Designing a minibinder for chloroplast ribosomal protein L9

The target is the chloroplastic 50S ribosomal protein L9 from Pentapetalae.

Target sequence: MHSSFRHMLSMFTFLQVKEEAQQLALIFETVGAFKVKRKGGKGKQIFGSVTAQDLVDIIKAQLQREVDKRVVDLPEIRETGEYIAELKLHPEVTARVKLNVSAN

Starting binder sequence: MSAREILRELIRKVDELIAILRSRPRDNSRLLRLLYRYKRLVEAMLEAVERGDPPEHYEKYTEQMREIRRELIRASEEEE

Here is the predicted structure of the unmutated complex.
Amino acid sequence: MHSSFRHMLSMFTFLQVKEEAQQLALIFETVGAFKVKRKGGKGKQIFGSVTAQDLVDIIKAQLQREVDKRVVDLPEIRETGEYIAELKLHPEVTARVKLNVSAN
Amino acid sequence: MSAREILRELIRKVDELIAILRSRPRDNSRLLRLLYRYKRLVEAMLEAVERGDPPEHYEKYTEQMREIRRELIRASEEEE
Repeated sequence: MHSSFRHMLSMFTFLQVKEEAQQLALIFETVGAFKVKRKGGKGKQIFGSVTAQDLVDIIKAQLQREVDKRVVDLPEIRETGEYIAELKLHPEVTARVKLNVSAN
Repeated sequence: MSAREILRELIRKVDELIAILRSRPRDNSRLLRLLYRYKRLVEAMLEAVERGDPPEHYEKYTEQMREIRRELIRASEEEE
């Protein structure tokens, strides 16, 4: 397959976008667990929940990175515990982000 | 693909672009300087990844690579 310089530059640009997503995924996966505290209820229950927007806010605060909440796949969190959120940073790159929810 | 595999593929693509430019019968000095600067950054980043450096150590390379990519696109468009 032969391409002009500009077509090759286009392919190169696409590959760099994927590389950037992969490096971001490594950052999220290497940082360790993000900690979230909520008021405790009965047993392990918490008041309120932890949402995709909460995770986006935490990432922005701790890592100065903007993440669209629409790429976040987060289970419903109504109890303390450890959870994994999935961030689809690129069609071929998904980061697994650890989250520790504890009662305050 | 792993970060190493992506970075190696980036180096291969840069070398392909350099080869195309070297085959053209015109002055490609600006584009070649940009590509060689980019290649040095990717090589440094690959070395950092292979060394096991924390991801924070190579974020600076990504920003510089992004800047060079924008300049490459701009320079290429000006050739028209």

All structures here are computed, and all binding outcomes are predicted from them rather than measured.

What does Leu31Ile do to complex formation? Leu31, in the binder's second helix, rests against target Phe5.

Complex formation is predicted to be strongly disfavoured, and the variant has no reliable bound pose. Isoleucine branches closer to the backbone, which may disturb the helix or its packing.

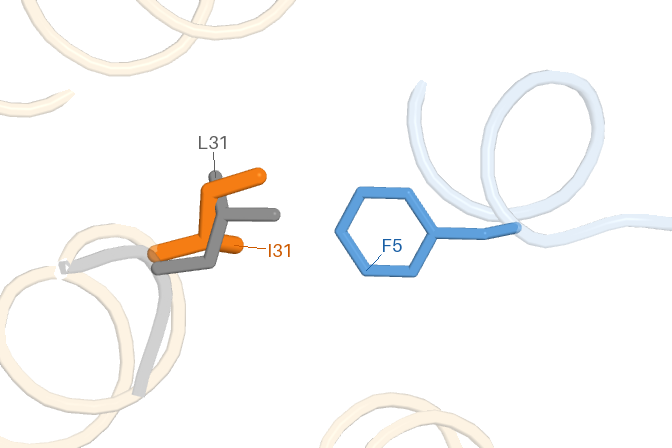
Leu31Ile laid onto the earlier pose near target Phe5, with the old side chain gray, the new one orange and the target blue. Here and below, any dashes link polar atoms that lie close in one sampled model; a bond that most other predictions lack is treated as absent in the text.

Would ordering Glu59Lys give a better binder? Glu59, in the binder's third helix, forms a salt bridge with target Arg65.

No, the prediction is a worse binder, with an uncertain placement. Reversing the charge probably turns attraction into repulsion.

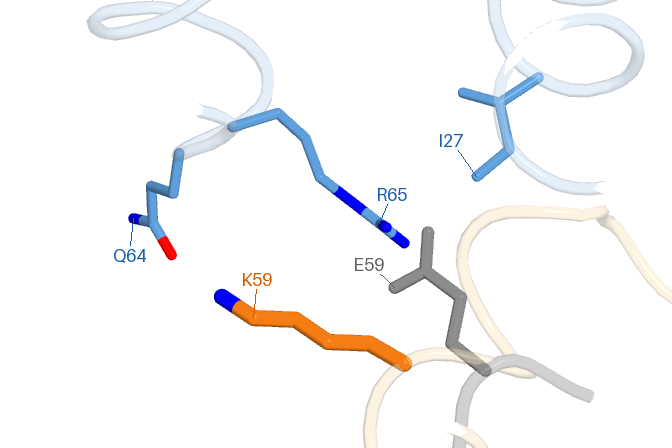
Glu59Lys beside target Ile27, Gln64 and Arg65.

Is Ser76Phe predicted to bind more strongly? This third-helix serine only grazes target Phe5, Arg6 and Leu9.

No, it is predicted to bind more weakly, and no convincing complex emerges. There may be too little room for a ring.

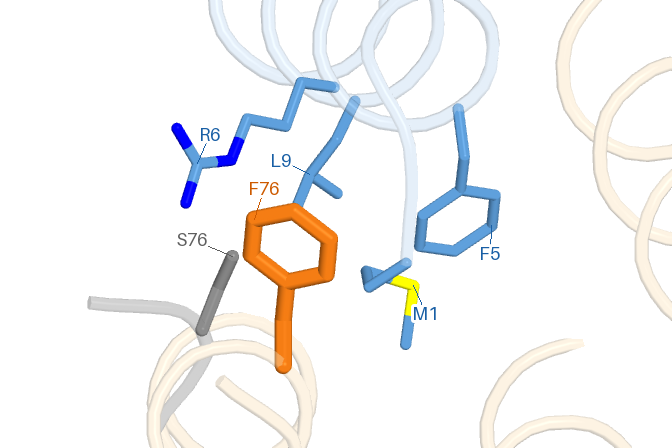
Ser76Phe beside target Met1, Phe5, Arg6 and Leu9.

What does Ile6Met + Glu80Lys do to affinity? The binder's first-helix Ile6 touches target Lys18, Glu19 and Gln22, while its terminal Glu80 pairs with target Arg6.

Predicted affinity falls, and the pose becomes unreliable. Losing the charge pair is a plausible cause, although the two swaps are not separated.

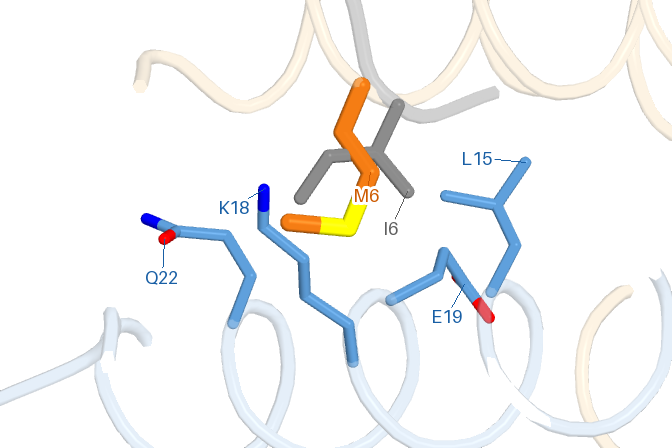
Ile6Met beside target Leu15, Lys18, Glu19 and Gln22.

How does Leu10Lys affect complex formation? This first-helix leucine lies against target Phe12, Leu15 and Glu19.

The complex is predicted to be disfavoured, with no dependable contacts to inspect. Despite the nearby glutamate, lysine probably suits the nonpolar Phe12 and Leu15 poorly.

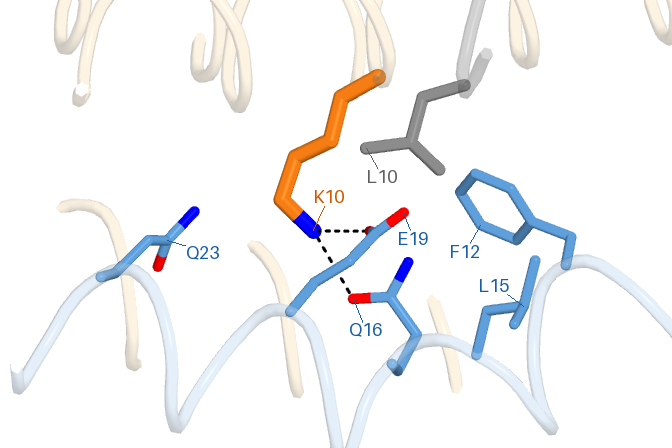
Leu10Lys beside target Phe12, Leu15, Gln16 and Glu19.

Would Leu17Lys be a better binder to order? Leu17, further along the binder's first helix, nestles among target Phe5, Met8, Leu9 and Phe12.

No, it is predicted to be far worse and cannot be placed with confidence. Burying a charge in this oily patch would likely cost lysine its surrounding water with nothing in return.

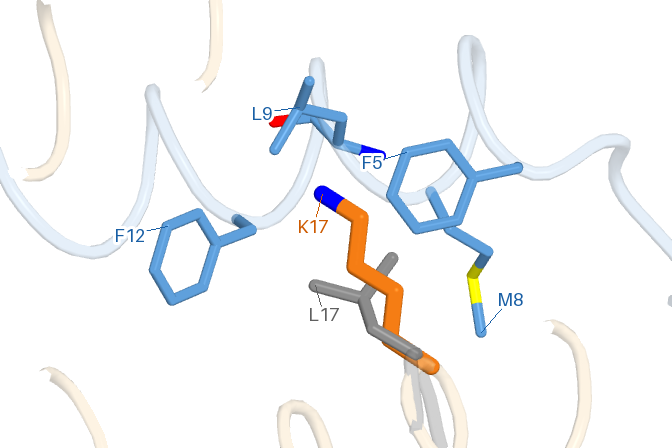
Leu17Lys laid onto the earlier pose near target Phe5, Met8, Leu9 and Phe12.

Does Pro55Ser + Arg66Tyr strengthen predicted binding? In the binder's third helix, Pro55 touches target Leu26, Ile27 and Thr30, and Arg66 forms a salt bridge with target Glu20.

No, modelled binding is weaker and the pose is uncertain. The loss of nonpolar packing, the salt bridge or both could be responsible.

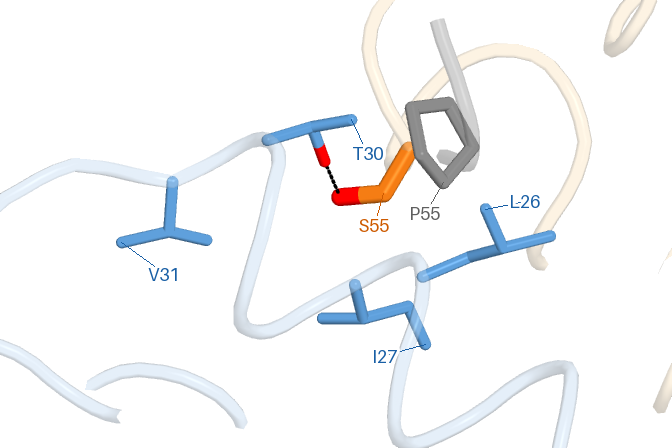
Pro55Ser beside target Leu26, Ile27, Thr30 and Val31.

What happens to affinity with Leu10Val? The swap shortens the binder side chain that meets target Phe12, Leu15 and Glu19.

Affinity is expected to drop, and no trustworthy pose is found. Since lysine also loses here, the position seems to need leucine's reach and shape as well as its nonpolar character.

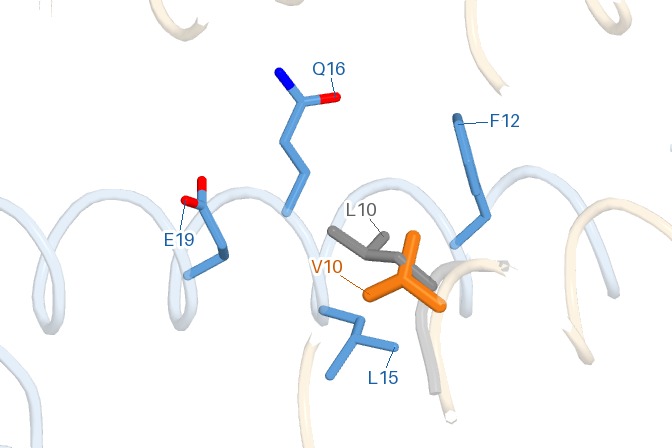
Leu10Val laid onto the earlier pose near target Phe12, Leu15, Gln16 and Glu19.

What is the effect of Leu17Met on complex formation? This is again the binder leucine surrounded by target Phe5, Met8, Leu9 and Phe12.

Complex formation is predicted to be favoured, and this variant replaces the starting sequence as the best design so far. Met17 touches the same residues, so the contacts alone do not explain the gain. A flexible side chain without lysine's charge may settle more comfortably into the patch.

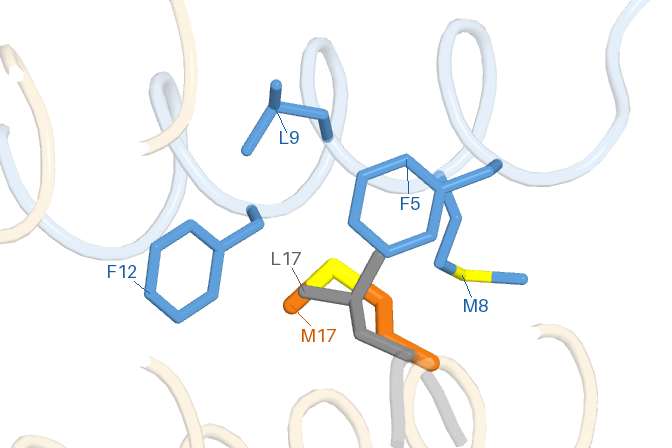
Leu17Met beside target Phe5, Met8, Leu9 and Phe12.

Would adding Ser76His give a better binder? The serine still makes only glancing contact with target Phe5, Arg6 and Leu9.

No, a worse binder is predicted. His76 packs against target Phe5 and Leu9, but binder Ile73 loses its contact with Leu9. As with phenylalanine, a ring here may crowd its neighbours.

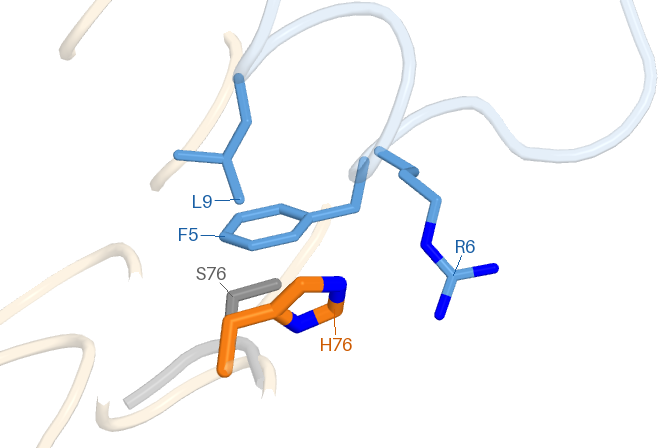
Ser76His beside target Phe5, Arg6 and Leu9.

Is the Met45Lys variant predicted to bind more strongly? Met45, in the binder's second helix, hardly reaches target Glu19 and Gln23.

Yes, predicted binding is much stronger, and Lys45 joins Met17 in the best design so far. The lysine makes a salt bridge with Glu19 and a hydrogen bond to Gln23, and binder Glu59 also gains contact with Gln23. The benefit probably comes from giving these polar target residues a well-placed partner.

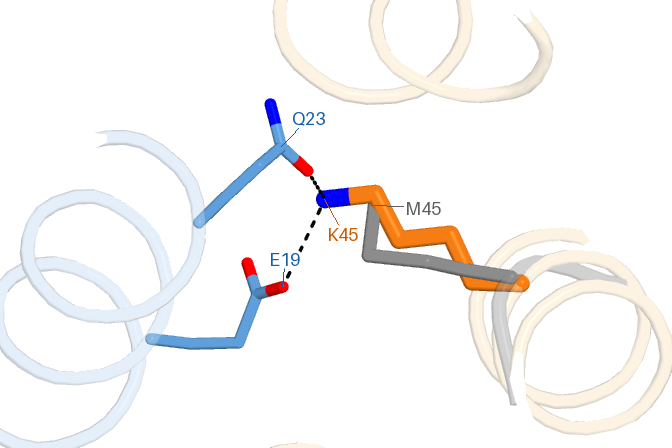
Met45Lys beside target Glu19 and Gln23.

What does Glu59Arg + Arg69Asp do to affinity? In the binder's third helix, Glu59 touches target Gln23 and pairs with Arg65, while binder Arg69 now lies along target Phe12, Thr13 and Gln16.

The pair reduces computed affinity. Arg59 finds no stable partner, and Asp69 reaches only target Thr13, with which it forms a hydrogen bond. Binder Lys45 also loses its bond to target Gln23. The result fits the earlier charge reversal at position 59, though either swap could contribute.

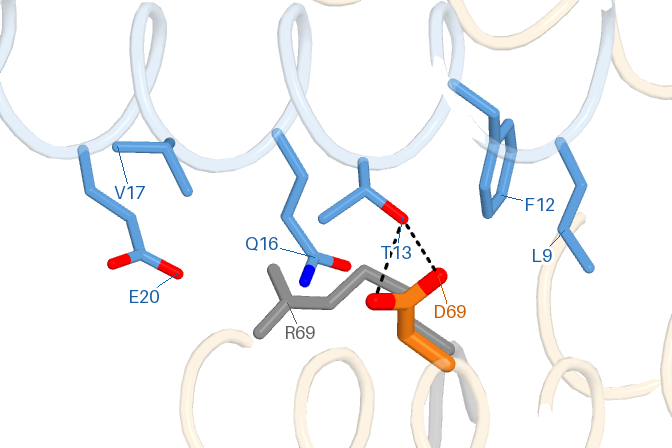
Arg69Asp beside target Phe12, Thr13, Gln16 and Glu20.

How does complex formation respond to Ile6Met + Met65Lys? Binder Ile6 meets target Lys18, Glu19 and Gln22, and the binder's third-helix Met65 brushes target Gln16 and Glu19.

It is predicted to be disfavoured. Met6 keeps the same partners and Lys65 gains a salt bridge with target Glu19, but target Gln23 loses its packing with binder Glu59 and its hydrogen bond with binder Thr62. Because Lys45 already pairs with Glu19, another positive charge may disturb more than it adds.

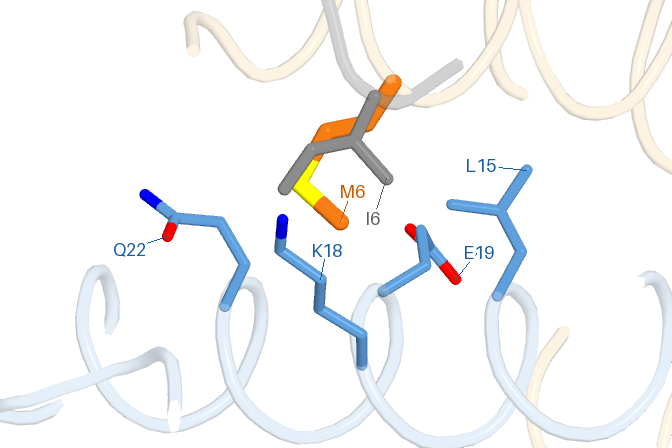
Ile6Met beside target Leu15, Lys18, Glu19 and Gln22.

Would ordering Ile6Met + Lys13Met improve on the best design so far? Ile6 still touches target Lys18, Glu19 and Gln22, while Lys13, in the same binder helix, skims target Met8 and Phe12.

Yes, a better binder is predicted, and both swaps are kept. Met6 adds contact with target Leu15, and Met13 spreads across target Met8, Met11, Phe12 and Leu15. Fuller coverage of this nonpolar surface is the likely reason, but neither swap is tested alone, so neither can claim the gain.

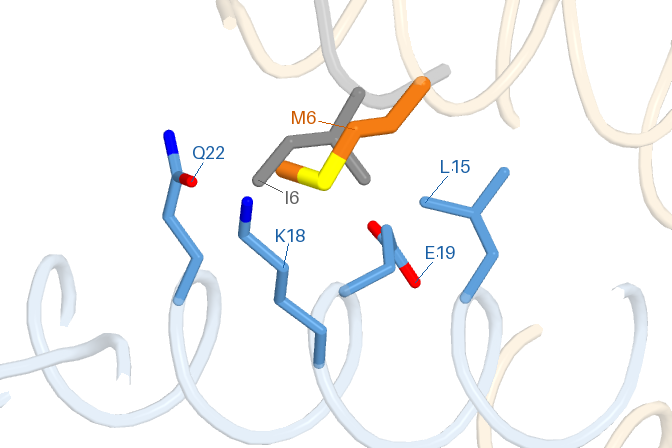
Ile6Met beside target Leu15, Lys18, Glu19 and Gln22.

Is Ile20Thr + Lys45Arg expected to bind more tightly? The binder's first-helix Ile20 touches target Phe5, and its Lys45 bonds with target Glu19 and Gln23.

No, weaker binding is predicted. Arg45 keeps both bonds, while Thr20 touches target Met8 instead of Phe5. Binder Met13 loses target Met8, and binder Thr62 loses target Gln23. Either swap may unsettle the surrounding packing.

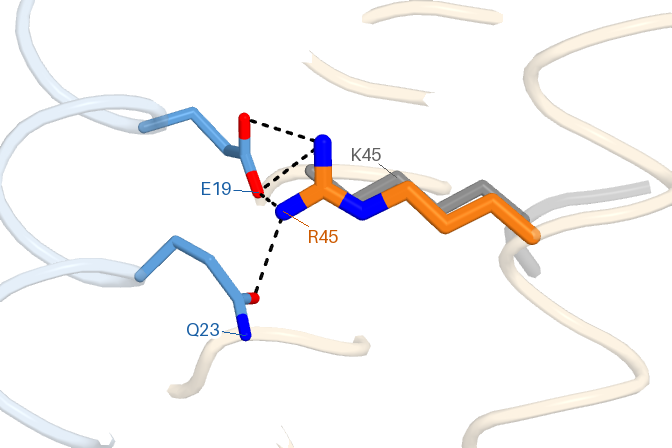
Lys45Arg beside target Glu19 and Gln23.

What does Lys45Arg alone do to affinity? The binder lysine supplies a salt bridge to target Glu19 and a hydrogen bond to Gln23.

Predicted affinity falls in this round too. Arginine preserves both interactions, but packing is lost between binder Pro55 and target Ile27, and between binder Thr62 and target Gln23. Its bulkier tip may nudge the third helix out of place.

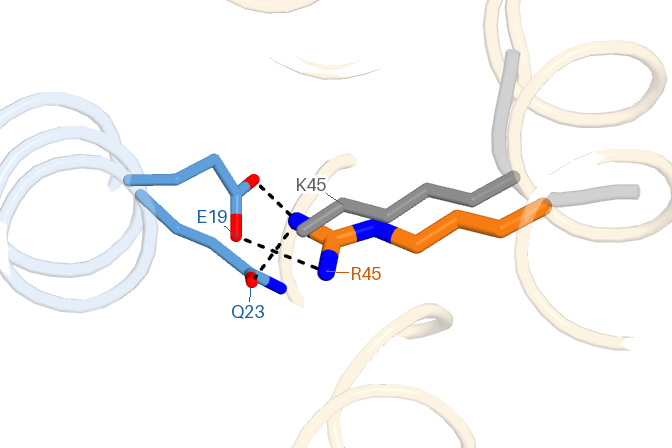
Lys45Arg beside target Glu19 and Gln23.

The best design overall carries Ile6Met + Lys13Met + Leu17Met + Met45Lys. It has a confidently modelled interface and is predicted to bind far better than the starting design.

Final binder sequence: MSAREMLRELIRMVDEMIAILRSRPRDNSRLLRLLYRYKRLVEAKLEAVERGDPPEHYEKYTEQMREIRRELIRASEEEE

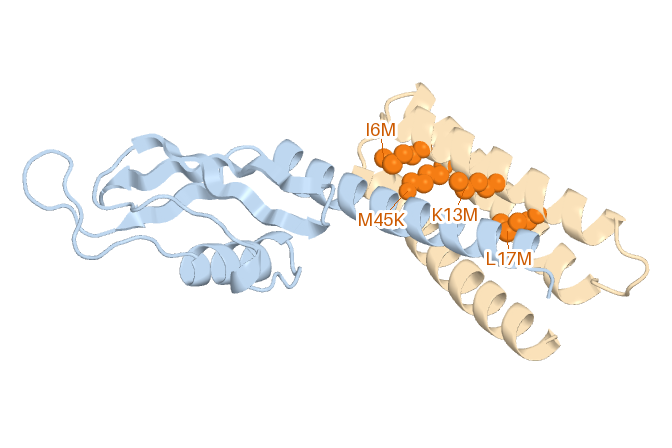
The whole final complex, with the target pale blue, the binder pale orange and the changed side chains as orange spheres.

The predictions favour a binder whose first helix covers the target's nonpolar strip, from Phe5 to Leu15, with long nonpolar side chains: leucine at position 10, methionine at 17, and methionines at 6 and 13 taken together. Against target Glu19 and Gln23, they favour lysine at binder position 45 over methionine or arginine. They also favour keeping the binder's Glu59, Arg66 and Glu80 opposite target Arg65, Glu20 and Arg6, respectively, although only Glu59 is tested alone. Binder Tyr38, Pro55, Thr62 and Arg69 supply further contacts whose individual importance is untested.

On the binder, the predictions argue against lysine at 10 or 17, branching near the backbone at 10 or 31, a positive charge at 59, and rings at 76. A new contact appears most useful when it suits the target's chemistry and largely preserves the packing around it.